Student: How does a binder cover exposed hydrophobic side chains without stranding the polar groups between them? That is the problem on this mostly β-strand site of a T9SS type A sorting domain-containing protein from Bacteroidales. The binder is a nanobody, and both chains are numbered sequentially.

Target: MENQTTTSCFSVFPNPATNNIRIASPVRISKAHIVNTEGQIVKTMIVNDYNLEMNAKNLISGLYILQIYVSSELFIQRIIILN

Starting nanobody: QVQLVESGGGLVQPGGSLRLSCAASGFTVSNYNMAWFRQAPGKEREGVSWLLSILSLTTYVDSVKDRFTISRHNANNTVYLQMNMLKPEDTAIYYCAAIDGDSTYLRRRDFDYWGQGTQVTVSS

Backbone model:
Amino acid sequence: MENQTTTSCFSVFPNPATNNIRIASPVRISKAHIVNTEGQIVKTMIVNDYNLEMNAKNLISGLYILQIYVSSELFIQRIIILN
Amino acid sequence: QVQLVESGGGLVQPGGSLRLSCAASGFTVSNYNMAWFRQAPGKEREGVSWLLSILSLTTYVDSVKDRFTISRHNANNTVYLQMNMLKPEDTAIYYCAAIDGDSTYLRRRDFDYWGQGTQVTVSS
């Protein structure tokens, strides 16, 4: 019931991902990073949109942290890449 | 009881530096996502910097990147914010905040624990 009326969440899919990661946001995204387990930023996109698609094709299989910026707010998501 | 106590605020000239401290008790800072927020007069409280439990990752909003550094000293259970090249726009009350390290939402309203705030004033 409440899930239908409280969609202030990011949606990140697919997870696990193979080629692309899609991010749908209730608010405009300003920037996104993909960070590997060593703390290195391996992908950055600067955007101004509610929807973002990031290319994951060349990322080595494993665990990554997605960092999503909305103005001065931060959201993070663990993602699994299978390539 | 969980407590966060900020210190280190003050008045500084543009281009100056300050180091804020956030002493934590009641939990181990390395198991939590720690953050600094700030609130300028008439504005909403906004995120500045985060130090994540996962991988000890640090991140910053663009307006302070390369000028501010968040760090953690586990021996004294304290988080710091080193602020360099301060600008009048950095004038605000700075708050330390904490949330369980498993949380994926790191917005102002998601944080469970807050300090009292410490005033930073940058004036020419």

Tutor: Bear in mind that every structure and effect on binding here is computed, not measured. Each design is compared with its parent, the best so far.

Student: The substitutions are all in the nanobody. What does T59→A do in CDR2?

Tutor: The modelled interface improves greatly. Threonine hydrogen-bonds to target Y69 and lies against it. Alanine keeps only the packing, while the neighbouring T58 backbone gains a hydrogen bond to target Q67. The smaller side chain may let the chains settle closer. This becomes the parent.

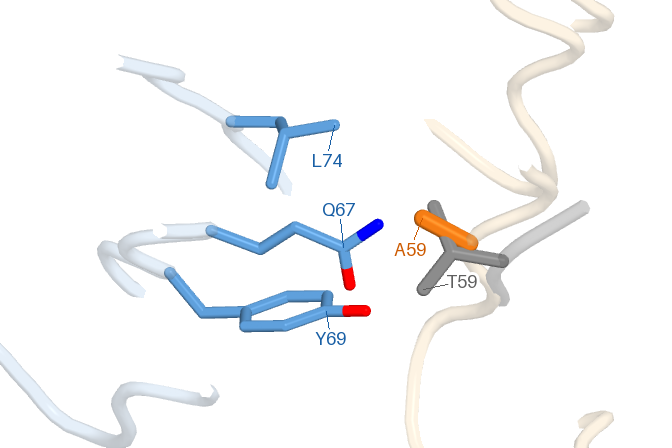
T59→A beside target Q67, Y69 and L74, with the old side chain gray, the new one orange and target residues blue. Dashes in these pictures mark polar contacts in a single prediction; the discussion ignores those that don't recur across predictions.

Student: And D102→E/S103→R, in CDR3?

Tutor: The pair is predicted to be beneficial and is carried forward. Neither acid at 102 holds a target contact, and arginine, like serine, only grazes target I76, so the contacts don't explain the gain.

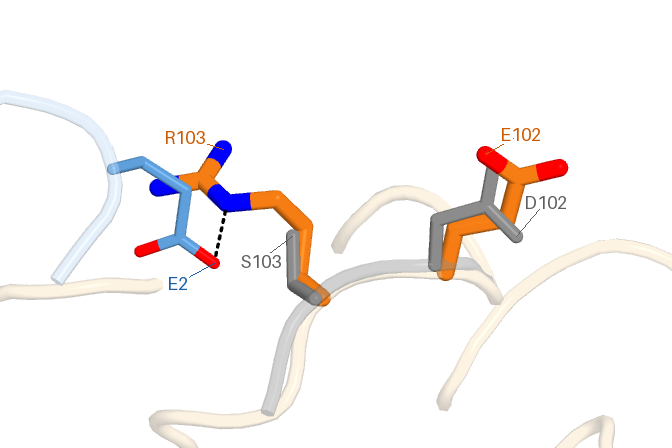
D102→E/S103→R with target E2.

Student: What about L52→G in CDR2?

Tutor: That is predicted to be harmful, so the parent stays. Leucine rests on target I76, whereas glycine has no side chain to offer. The nanobody's L106 also leaves I76. Despite new contacts elsewhere, uncovering this hydrophobic residue probably costs too much.

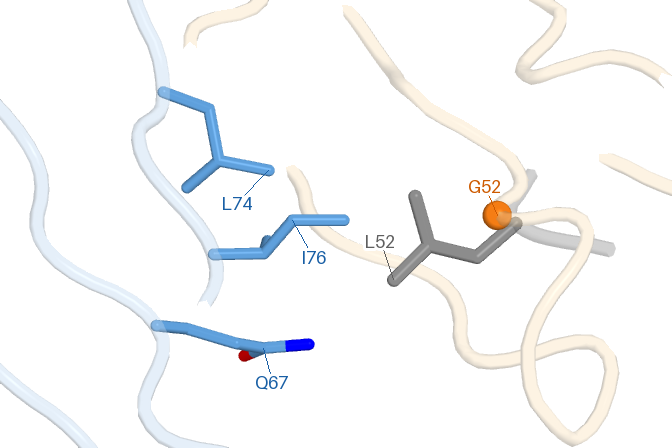
L52→G near target Q67, L74 and I76.

Student: How does S53→R/D110→E fare?

Tutor: It is superior by the score and becomes the parent. Neither position, in CDR2 and CDR3 respectively, touches the target steadily before or after. The nanobody's Y105 trades a hydrogen bond to the target's F10 backbone for a hydrogen bond and packing with target E73. Meanwhile, binder V61 and L106 lose contact with target S72 and I76, respectively. The effect looks indirect and can't be assigned to either substitution.

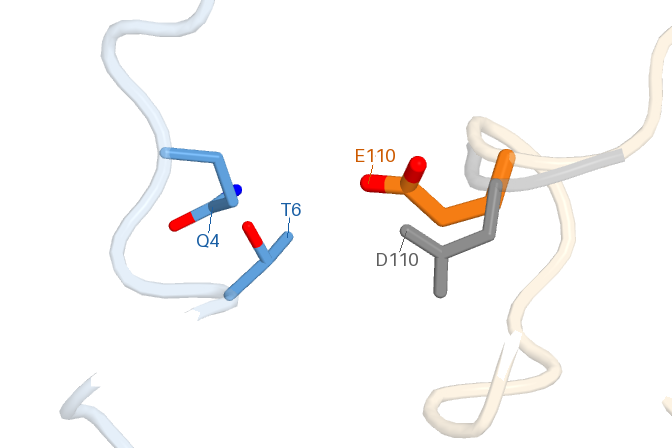
D110→E near target Q4 and T6.

Student: Suppose we take L55→Y/A59→N, both in CDR2.

Tutor: The modelled interface deteriorates, and we keep the parent. Tyrosine retains leucine's contact with target T37 and adds I65. Asparagine keeps alanine's packing on target Y69 and L74 and adds hydrogen bonds to Q67 and Y69. Those additions don't explain the loss, though burying polar groups can cost more than their bonds repay.

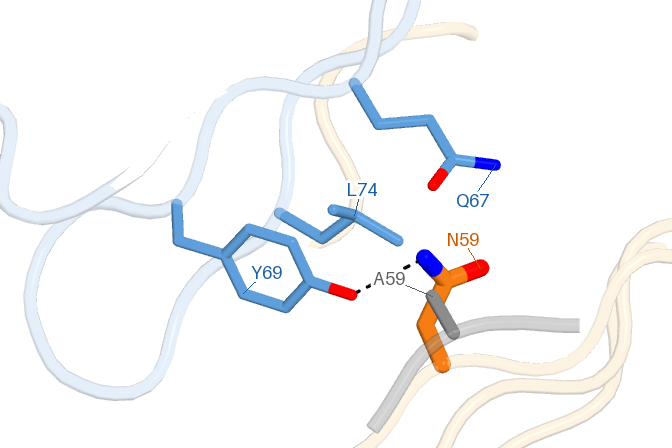
A59→N among target Q67, Y69 and L74.

Student: What happens with L57→F/R107→A?

Tutor: It is predicted to be severely damaging and is dropped. In CDR2, phenylalanine covers target V35 and I65 as leucine does, and also reaches T37. In CDR3, alanine still touches target E73 but removes a positive charge beside that acid, and binder Y105 stops packing there. Either the ring's bulk or the missing charge could be responsible.

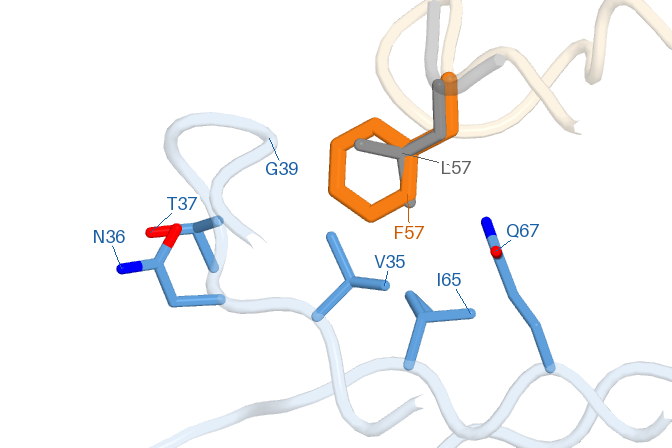
L57→F with target V35, N36, T37, G39, I65 and Q67.

Student: And Y105→R/E110→Y in CDR3?

Tutor: This design is far inferior by the score. Tyrosine 105 spans target F10, V70, E73 and F75 and hydrogen-bonds to E73, while arginine keeps only F75. The new Y110 reaches target Q4, and binder R107 forms a salt bridge with E73, but these apparently can't make up for the lost ring. The parent stands.

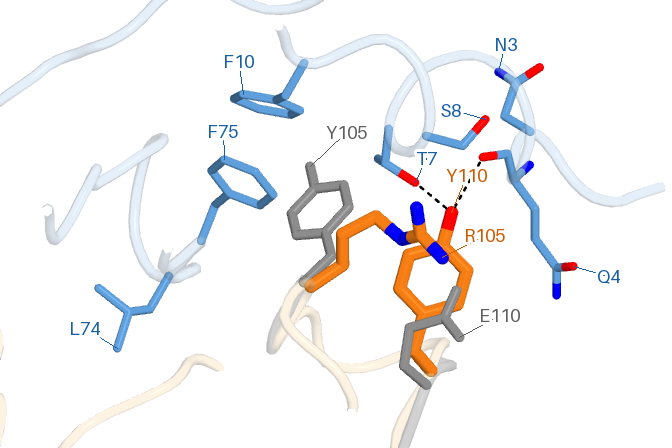
Y105→R/E110→Y with target N3, Q4, T7, S8, F10, L74 and F75.

Student: What does R107→L do alone?

Tutor: It is predicted to be deleterious and isn't kept. Leucine lies against target E73 as arginine does, but binder Y105 lets go of E73 and bonds to the target's F10 backbone instead. Arginine may complement the acid and help position the tyrosine, even without a steady salt bridge.

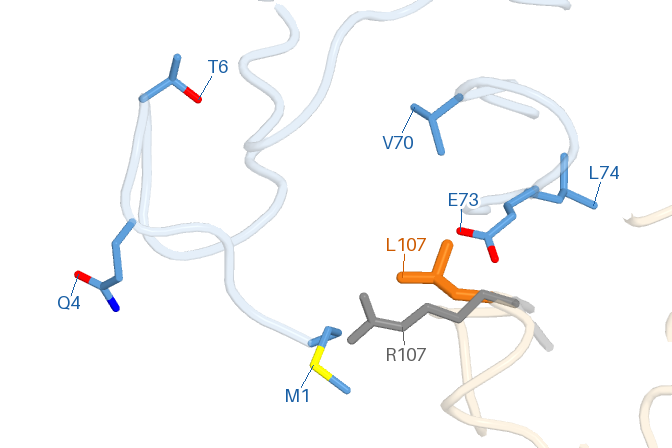
R107→L with target residues including V70, E73 and L74.

Student: How about T104→F, also in CDR3?

Tutor: The modelled interface gets worse, leaving the parent in place. Threonine touches target F75 and I76, and its backbone pairs with that of I76. Phenylalanine preserves the I76 contacts but loses F75. A compact, β-branched residue probably fits this strand-like pairing better.

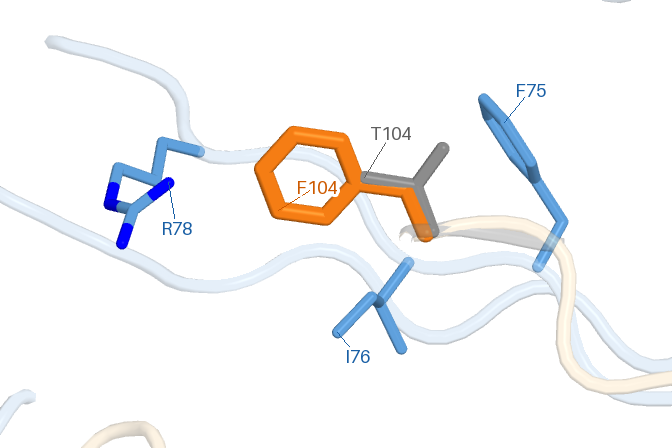
T104→F beside target F75, I76 and R78.

Student: What of L52→K/T104→N?

Tutor: It is predicted to be very harmful and is discarded. The complex can't be modelled reliably, so the new contacts are unknown. Both original residues lie against target I76, and placing a charge and an amide by that hydrophobic side chain is a plausible cause.

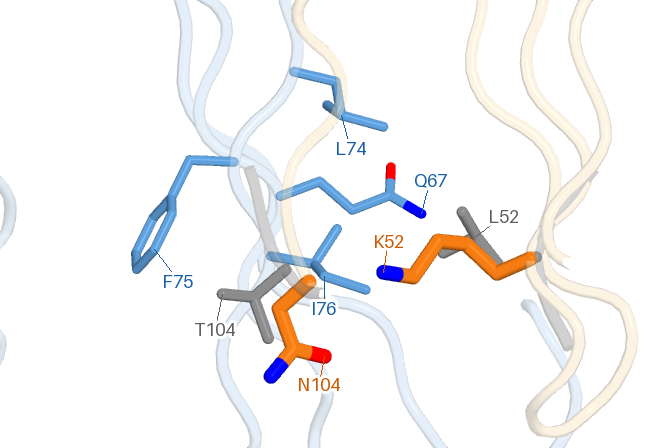
L52→K/T104→N laid onto the parent's pose, with target Q67, L74, F75 and I76.

Student: And R53→T/E110→D?

Tutor: The modelled interface deteriorates sharply, so the parent remains. Neither position has a steady target contact in either design. Yet binder Y105 swaps target E73 for the F10 backbone, and binder T104 loses target F75. These positions may shape the loops, although their separate roles are unresolved.

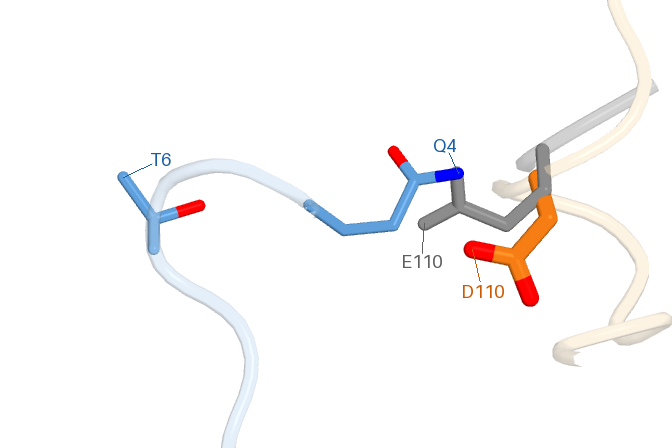
E110→D near target Q4 and T6.

Student: What follows from L55→V/L57→P in CDR2?

Tutor: The pair is predicted to be strongly deleterious and is set aside. Valine only brushes target T37 and G39, where leucine sits firmly on T37. Proline keeps target V35 but loses I65, as does binder I54. Shorter side chains seem to leave this patch uncovered, and proline may also distort the loop.

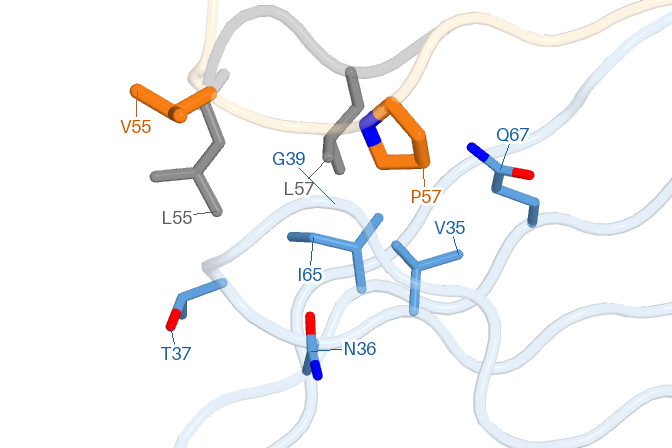
L55→V/L57→P with target V35, N36, T37, G39, I65 and Q67.

Student: What about R103→W/T104→W in CDR3?

Tutor: That is much inferior by the score and isn't adopted. W103 loses arginine's faint contacts with target T6 and I76. W104 keeps the backbone bond and packing with I76 but exchanges target F75 for Q77, and binder Y105 leaves target E73. The bulky rings may push the loop out of place.

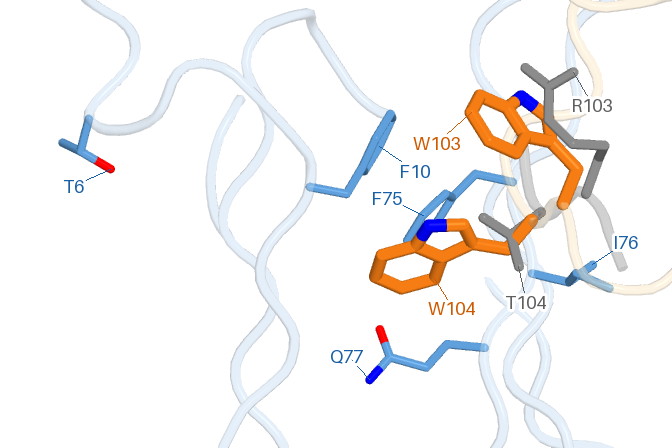
R103→W/T104→W with target T6, F10, F75, I76 and Q77.

Student: And T104→K/Y105→M?

Tutor: It is predicted to be damaging, so the parent is unchanged. Lysine retains threonine's contacts. Methionine still meets target F10 and F75 but loses V70 and E73, having no hydroxyl for the hydrogen bond. That suggests the tyrosine matters, though lysine's charge beside hydrophobic residues could also contribute.

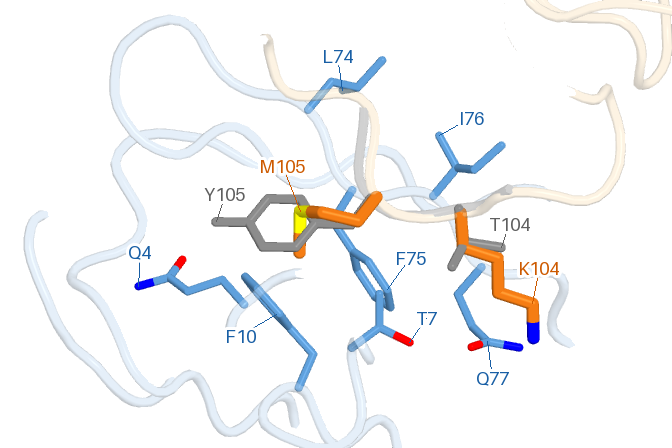
T104→K/Y105→M with target residues including F10, F75 and I76.

Student: How does L52→T/L57→M compare?

Tutor: It is inferior by the score and isn't carried forward. Threonine still touches target I76, and methionine adds target T37 and G39 to leucine's V35 and I65. The contacts give no clear reason, though threonine offers I76 less hydrophobic surface than leucine.

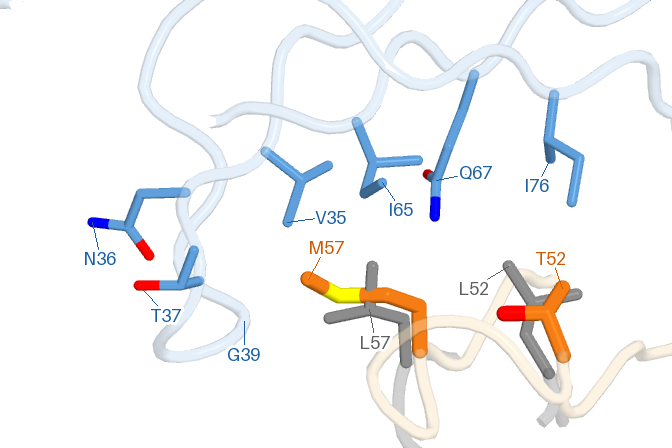
L52→T/L57→M with target residues including V35, T37, G39, I65 and I76.

Student: What does A59→T do in this parent?

Tutor: It is predicted to be highly deleterious and is rejected. Threonine regains its hydrogen bond to target Y69 but loses alanine's packing on Y69 and L74. A backbone hydrogen bond between framework G47 and target S72 also disappears. As in the earlier comparison, close approach seems worth more here than a side-chain hydrogen bond.

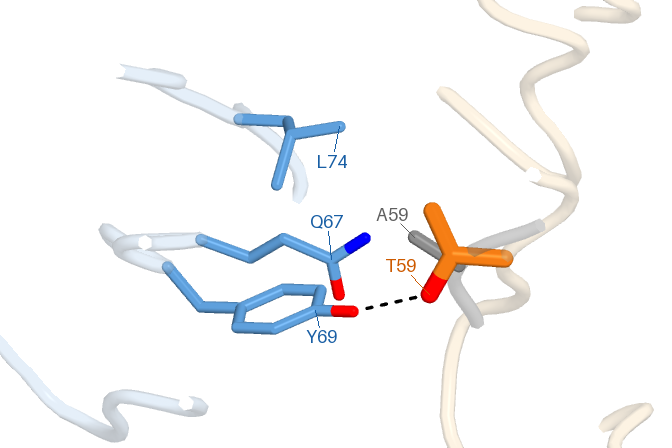
A59→T beside target Q67, Y69 and L74.

Student: Which design comes out best overall?

Tutor: The one carrying S53→R/T59→A/D102→E/S103→R/D110→E. It is far superior to the start by the score, and its interface is confidently modelled.

Its sequence: QVQLVESGGGLVQPGGSLRLSCAASGFTVSNYNMAWFRQAPGKEREGVSWLLRILSLTAYVDSVKDRFTISRHNANNTVYLQMNMLKPEDTAIYYCAAIDGERTYLRRREFDYWGQGTQVTVSS

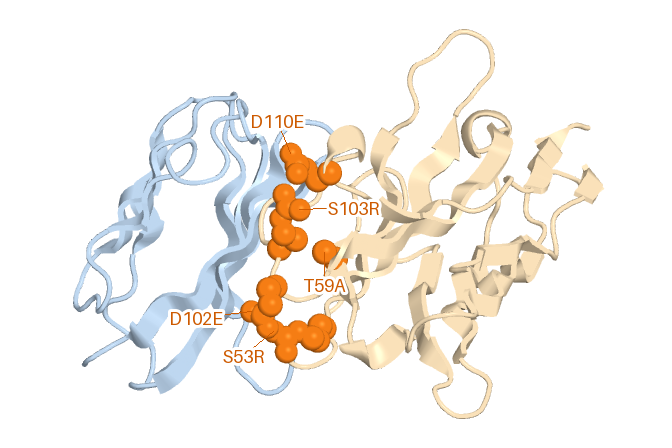
The whole final complex, with the target pale blue, the nanobody pale orange and side chains that differ from the start as orange spheres.

Student: So what does this target want from a binder?

Tutor: The predictions favor backbone pairing with hydrophobic cover around it. Binder T104 and L106 bond to the backbones of target I76 and L74. The backbones of binder G47, T58 and Y60 bond to target S72, Q67 and Y69, and binder D62 forms a salt bridge with target K31.

The clearest preferences, from single substitutions, are small alanine at 59 against target Y69 and L74, leucine at 52 over I76, compact threonine at 104 by F75, and arginine at 107 beside E73. Paired substitutions suggest keeping tyrosine at 105, for both ring and hydroxyl, and the leucines at 55 and 57 over target T37, V35 and I65. The R53/E110 and E102/R103 pairs are also favored, despite little direct contact.

The predictions argue against threonine at 59, large rings at 104, stripping or adding charge to the hydrophobic cover of target I76, and assuming that extra contacts make a better design.